Client: The target is the PHF5-like protein of Giardia intestinalis: MNSLQVCRGYTGSFVGHVCSSCEGRCVSCEASERGAASCRVAQICRVCSQRPRRACVLCGLPGTTLAYYCERCVMLEKDRDGCPVRISE

The starting design is a 92-residue minibinder: SLEAMERVRRLIRLYAAEGPSEEIKMRIARTIARNFMRADMNEVNRALQAIVKEVAGGDESVANMLYDLIDQALVPVFKLLEEKERRQRANQ

Here is the predicted structure of the unmutated complex.
């Protein structure tokens, strides 16, 4: 997991998802306590939306809930850094 | 509301039958935003997934098209919901 890269591709077309174990975690900073106050739904690029469909942004397991950025990451504009999907090196 | 979700189901069936359509996608988005403004969006997401599975009937190609539909339609839904919240704050 520590060797994963972030996609950073262009967004605007698809919402992202997280798996049940990642539910409530911010897709940028991964903090779970701030994710309970979910601030902004995360968007992902078309490539990541289809590889595979609805895979968890953080870990790649099947997604079950919507992906969010927390309030602090939105204030820091981390939601504008492109697609947050983690990909293998 | 049950009536609103039934309208969404019919639109998803139409999308599956006629193929991808921006008009149908936007009608779905507007219906959701209008009728589920205060709903838990994870529950709406789960209901949409259930409809996709029902309509696709085990056809993987159709299911993929419909998952793409609902995941794209939710983008304008969230934009509409954010706009309503911003307008409400400005009025207070």
């Amino acid at each position: 997991m520590n060797s994963l890269q972030v996609c950073r591709g262009y967004t605007g077309s698809f919402v992202g998802h997280v798996c049940s174990s990642c539910e409530g975690r911010c897709v940028s900073c991964e903090a779970s306590e701030r994710g309970a106050a979910s601030c902004r739904v995360a968007q992902i690029c078309r490539v990541c939306s289809q590889r595979p469909r609805r895979a968890c942004v953080l870990c790649g397991l099947p997604g079950t809930t919507l992906a969010y950025y927390c309030e602090r990451c939105v204030m820091l504009e981390k939601d504008r850094d492109g697609c947050p999907v983690r990909i293998s090196e | 509301s049950l009536e609103a979700m039934e309208r969404v189901r019919r639109l998803i069936r139409l999308y599956a039958a006629e193929g991808p359509s921006e008009e149908i996608k936007m009608r779905i988005a507007r219906t959701i935003a209008r009728n589920f403004m205060r709903a838990d969006m994870n529950e709406v997401n789960r209901a949409l997934q259930a409809i996709v599975k029902e309509v696709a009937g085990g056809d993987e190609s159709v299911a993929n098209m419909l998952y793409d539909l609902i995941d794209q339609a939710l983008v304008p839904v969230f934009k509409l919901l954010e706009e309503k919240e911003r307008r409400q704050r400005a009025n207070q």

How does it sit?

Consultant: Every structure and binding effect here is computed, not measured. The binder docks through helices 3 and 4. On helix 3, N42 hydrogen-bonds to the backbone of target L66, N45 to target H17 and R54, and Q49 to target R54.

On helix 4, D71 pairs backbone to backbone with target V15 and forms a salt bridge with target R54, while D68 forms another with target R53. Binder N64 and Y67 lie against these arginines. Further along, binder Q72, L74, V75 and F78 cover a largely hydrophobic patch made of target F14, V15, V41, Q43 and L66. This design is our reference until a step improves on it.

Client: Would N64Q+D71H+L74F outcompete the reference for the target?

Consultant: No, it is predicted to lose badly. The variant has no reliable pose, so its contacts are unknown. D71H removes the charge that pairs with target R54, a plausible cause, but the three swaps are not separated here.

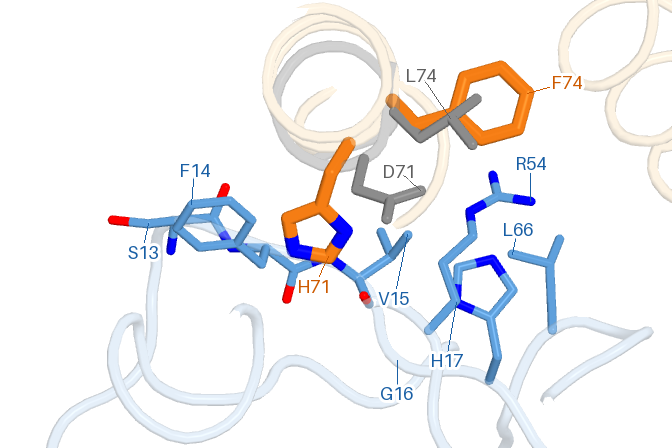
D71H+L74F laid onto the earlier pose near target V15, R54 and L66, with old side chains gray, new ones orange and target residues blue. Each close-up shows one of several predicted models, with close polar atoms joined by dashes; the text follows the consensus of the predictions, so the two can differ.

Client: Would D68S make a stronger or a weaker candidate?

Consultant: Much weaker, by prediction. Binder D68 rests on target F14 and pairs with target R53, whereas serine only grazes F14. Binder N64 also leaves that arginine, and a new contact between binder E82 and target R40 apparently cannot compensate in this design.

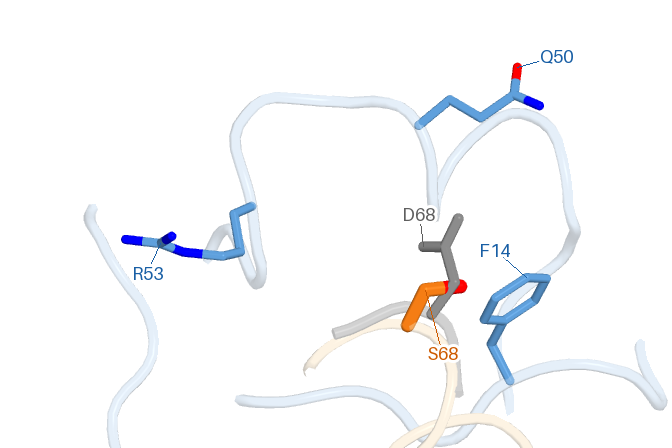
D68S beside target F14, Q50 and R53.

Client: Does M37S+M65R+D68N impair binding?

Consultant: No, it improves predicted binding and becomes the reference. Binder N68 stays against target F14 without the salt bridge, so that charge seems dispensable here. Binder positions 37 and 65 make no lasting contact before or after. Binder R38 gains a hydrogen bond to the backbone of target C39, binder N42 switches its bond to target Y68, and binder Q49 loses its bond to target R54. No single swap can take the credit.

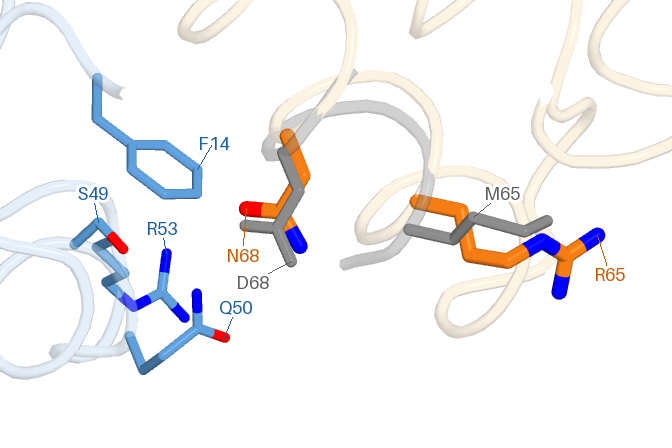
D68N+M65R, with target F14, Q50 and R53.

Client: If we swap in Q49M+L74E+E82Q, does the binder hold on any differently?

Consultant: Yes, it is expected to lose much of its hold, and no dependable pose emerges. In the reference, binder Q49 lies against target R54, binder L74 against target V15, and binder E82 pairs with target R40. Placing a charge beside valine while removing a salt bridge could be costly, though the blame cannot be divided.

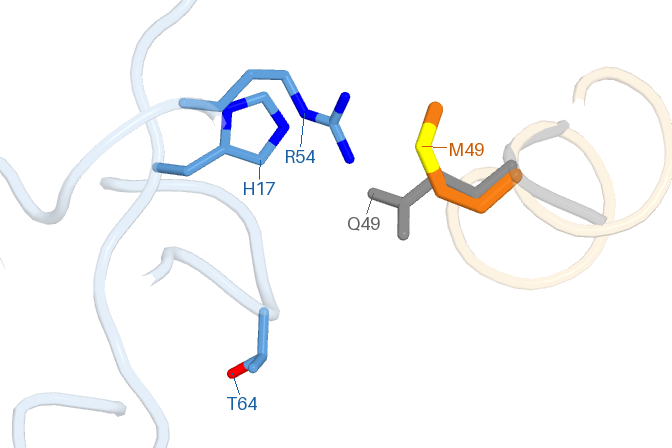
Q49M laid onto the earlier pose near target H17, R54 and T64.

Client: Would K53E outcompete the reference?

Consultant: Yes, the prediction is that it would, and it is carried forward. Neither side chain at binder position 53 steadily touches the target. However, binder Q49 regains its hydrogen bond to target R54, and binder E60 gains a salt bridge with target R53. Trading a positive charge for a negative one may suit the approach to those arginines.

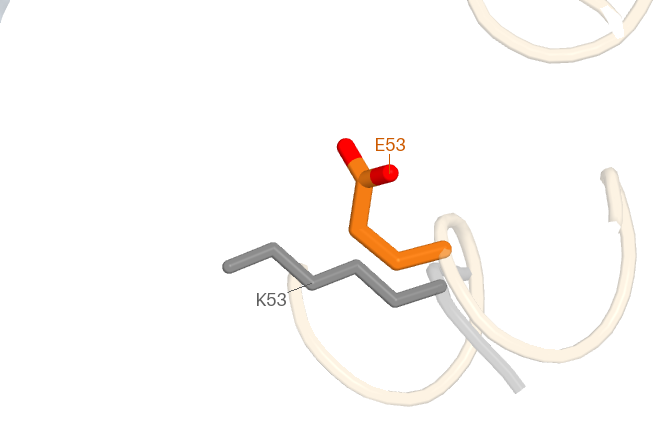
K53E, with no target residue near enough to draw.

Client: Is N68S a stronger or a weaker candidate?

Consultant: Neither; it is modelled as equivalent, and N68 stays. Packing against target F14 dwindles to a light touch. Serine is costly in the starting design but tolerated here, perhaps because binder E60 now engages target R53.

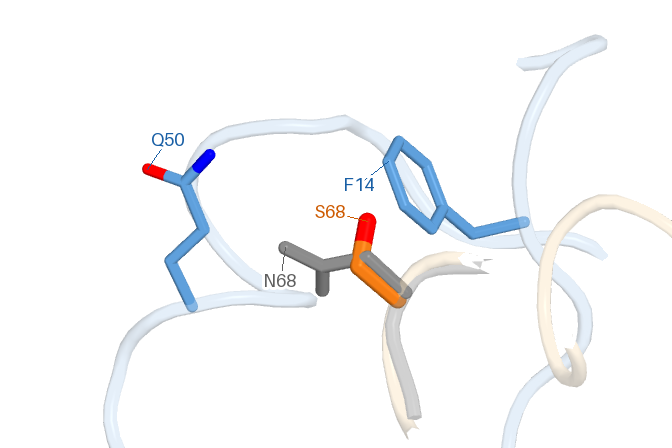
N68S beside target F14 and Q50.

Client: Does R7E impair binding?

Consultant: No, computed binding improves, making this the reference. Position 7, on binder helix 1, has no stable target contact with either residue, and binder N42 loses its hydrogen bond to target Y68. The contacts do not explain the gain, though overall charge might contribute.

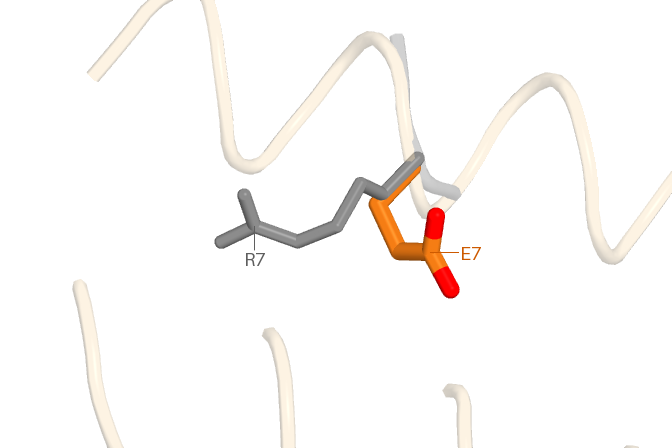
R7E, with no target residue within drawing range.

Client: With N45S+Y67H+K79N, does the binder hold on any differently?

Consultant: Not really; the predicted hold is similar, so the reference stands. Binder S45 loses asparagine's hydrogen bonds to target H17 and R54, while binder H67 keeps tyrosine's packing and adds a bond to R54. Binder position 79 gives up a faint contact with target Q43, and binder E60 loses its salt bridge. Gains may offset losses, or these bonds may matter little individually.

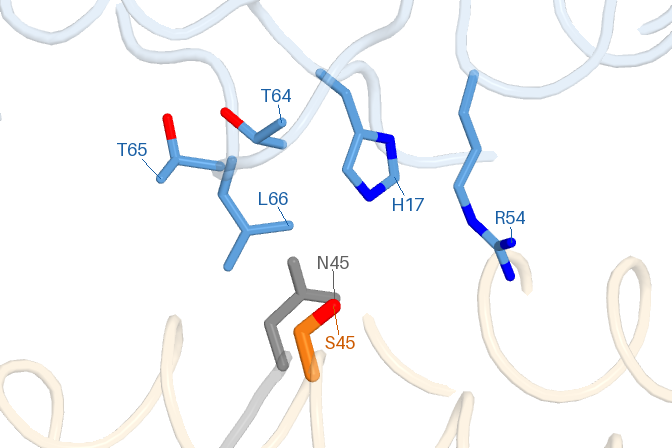
N45S among target H17, R54 and L66.

Client: Would L74F alone outcompete the reference?

Consultant: Plausibly not; they are predicted to be evenly matched. Phenylalanine keeps leucine's contact with target V15 and also reaches target L66, so there seems to be room for a ring but no reward. This hints that the first step's loss involves its other swaps.

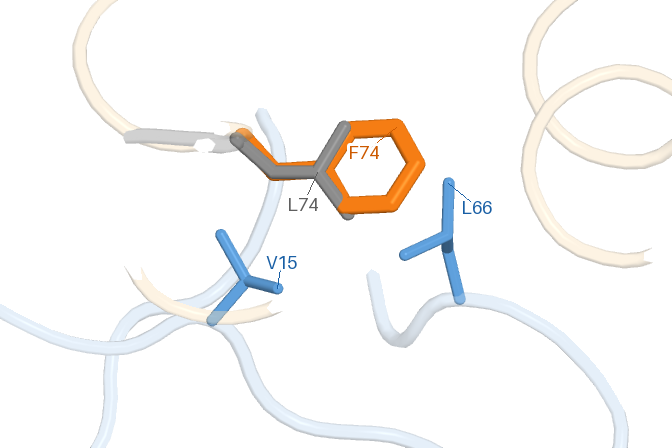
L74F beside target V15 and L66.

Client: Would V75M be stronger or weaker?

Consultant: Weaker, the prediction suggests. Binder V75 sits against target S13, F14 and Q43. Methionine keeps those and adds target V15 and V41, while binder Q72 gains a hydrogen bond to target S13. The added contacts do not explain a loss; compact valine may simply fit better than a long, flexible chain.

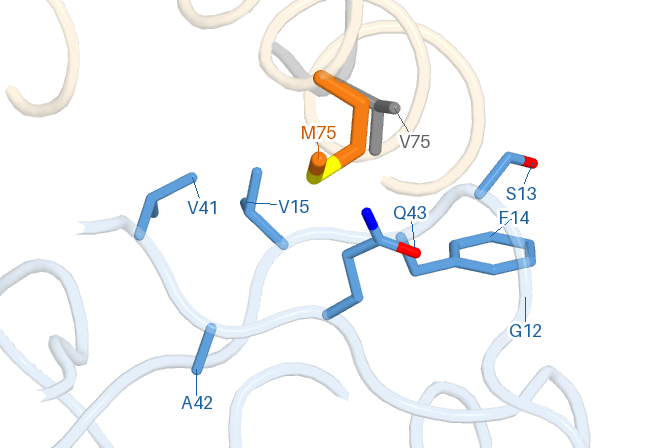
V75M among target S13, F14, V15, V41 and Q43.

Client: Does M41Y+N42Y+E60D impair binding?

Consultant: Yes, predicted binding is severely impaired. Binder Y41 bonds to target H17 and leans on target L66, where methionine hardly touches. But binder Y42 loses asparagine's bond to the L66 backbone, and the shorter binder D60 no longer reaches target R53. That salt bridge is lost harmlessly in an earlier step, so I suspect the bulky tyrosines, although neither is isolated.

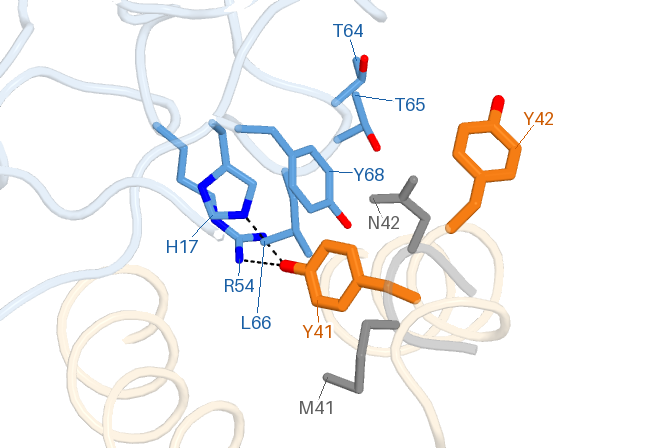
M41Y+N42Y near target H17, T65, L66 and Y68.

Client: If we swap in N45M, does the hold change?

Consultant: Yes, the modelled hold drops sharply. Methionine lies against target H17, T65 and L66 but cannot reproduce asparagine's hydrogen bonds. Binder Q49 and E60 also lose their bonds to the target arginines. Since serine is tolerated here alongside other swaps, hydrophobic bulk in a polar spot may be the greater problem.

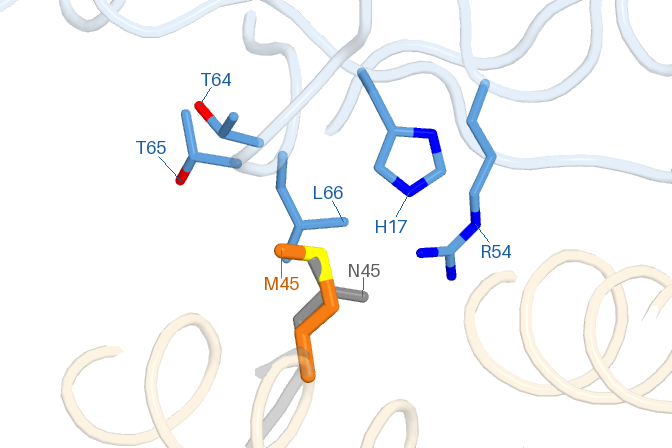
N45M among target H17, R54, T65 and L66.

Client: Would Y67H alone outcompete the reference?

Consultant: Probably not; they come out level in the prediction. Histidine lies against target R53 and R54 as tyrosine does, and adds hydrogen bonds to R54. Meanwhile binder N45 and Q49 lose theirs to that residue, and binder E60 loses its salt bridge. Target R54 seems merely to change partners.

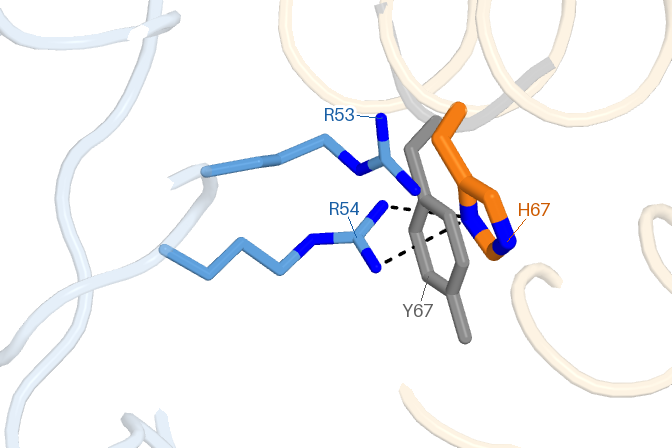
Y67H beside target R53 and R54.

Client: Is Y67Q+I70Y+D71V a stronger or a weaker candidate?

Consultant: Far weaker, as computed. Binder Q67 keeps the packing and bonds to target R54, and binder Y70 bonds to target H17, where isoleucine only brushes R54. Binder V71 retains the backbone bond to target V15 but loses the salt bridge with R54. That lost charge is a reasonable suspect, but the other swaps could also be responsible.

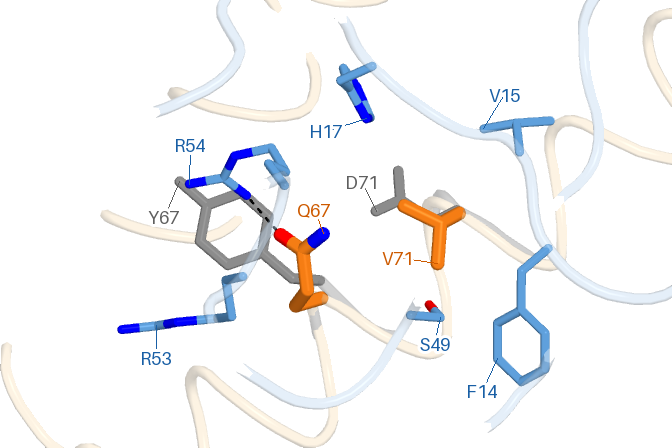
D71V+Y67Q near target F14, V15, R53 and R54.

Client: Does E53R+L74I+F78L impair binding?

Consultant: Yes, predicted binding suffers greatly. Binder I74 still covers target V15 and adds L66. Binder F78 spans target V41, L66 and Y68, whereas leucine reaches only V41. Arginine at binder position 53 makes no lasting contact and restores a positive charge near target R53. Both the reduced coverage and repulsion could contribute.

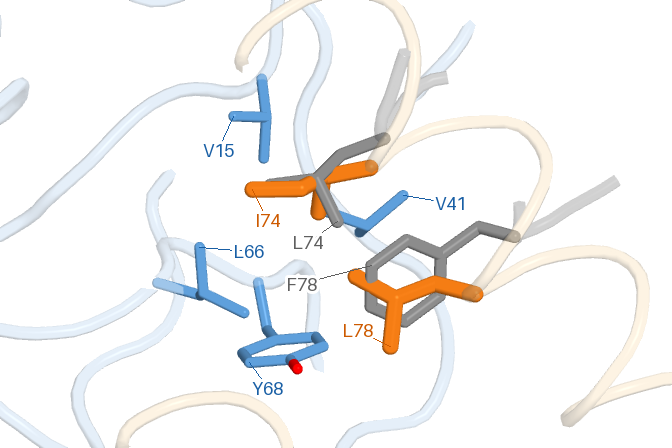
F78L+L74I beside target V15, V41, L66 and Y68.

Client: With N42D, does the binder hold on any differently?

Consultant: Not really; it is expected to hold as before. Binder position 42 trades its hydrogen bond to the backbone of target L66 for one to target Y68. Either small polar residue seems to find a partner.

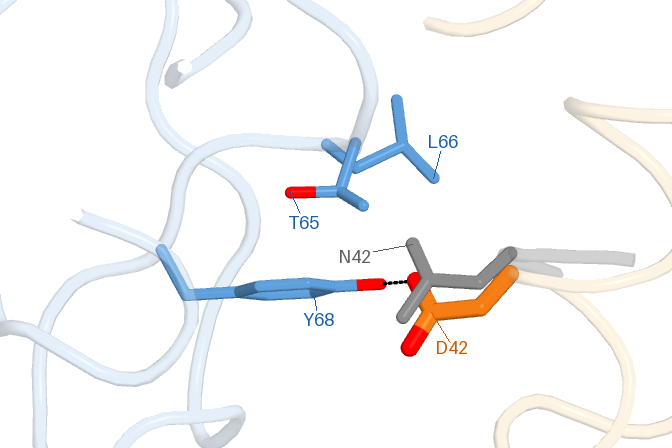
N42D near target T65, L66 and Y68.

Client: Would I70Y alone outcompete the reference?

Consultant: No, it is predicted to lose by a wide margin. Tyrosine presses on target R54, which isoleucine scarcely meets. Binder N45 loses its bond to that arginine, and binder D71 its packing on target V15, so the ring may crowd its neighbours. This swap could also account for the loss with Y67Q+I70Y+D71V, leaving the cost of D71V unsettled.

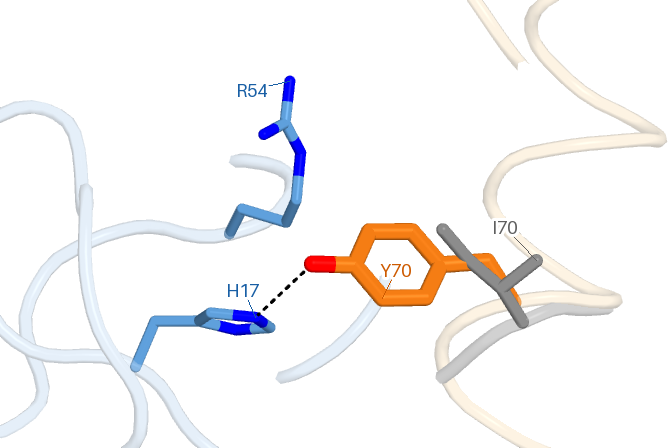
I70Y beside target H17 and R54.

Client: Which design comes out best overall?

Consultant: The one carrying R7E+M37S+K53E+M65R+D68N, predicted to bind far better than the start: SLEAMEEVRRLIRLYAAEGPSEEIKMRIARTIARNFSRADMNEVNRALQAIVEEVAGGDESVANRLYNLIDQALVPVFKLLEEKERRQRANQ

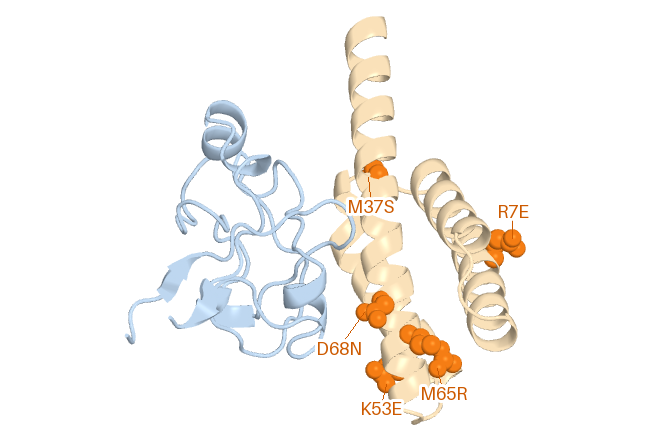
The final complex, with the target pale blue, the binder pale orange and side chains that differ from the start as orange spheres.

Client: What does this target want from a binder?

Consultant: The predictions favor hydrophobic cover for target F14, V15, V41 and L66, supplied by binder helix 4: leucine or phenylalanine at 74, compact valine at 75, and probably an aromatic ring at 78. Around target H17, R53 and R54 they favor polar and acidic partners, namely binder N45, Q49, E60, N64 and D71, with tyrosine or histidine at 67, although several of those bonds appear individually replaceable. Binder position 42 accepts asparagine or aspartate, and 68 accepts asparagine or, in the improved background, serine. Binder R38 and E82 add links to target C39 and R40.

They also favor glutamate over a basic residue at binder positions 7 and 53, despite little or no direct contact. They disfavor methionine at 45 or 75 and tyrosine at 70. Less certainly, because the evidence comes from combined swaps, they argue against a charge at 74, tyrosines at 41 and 42, and removing the acid at 71.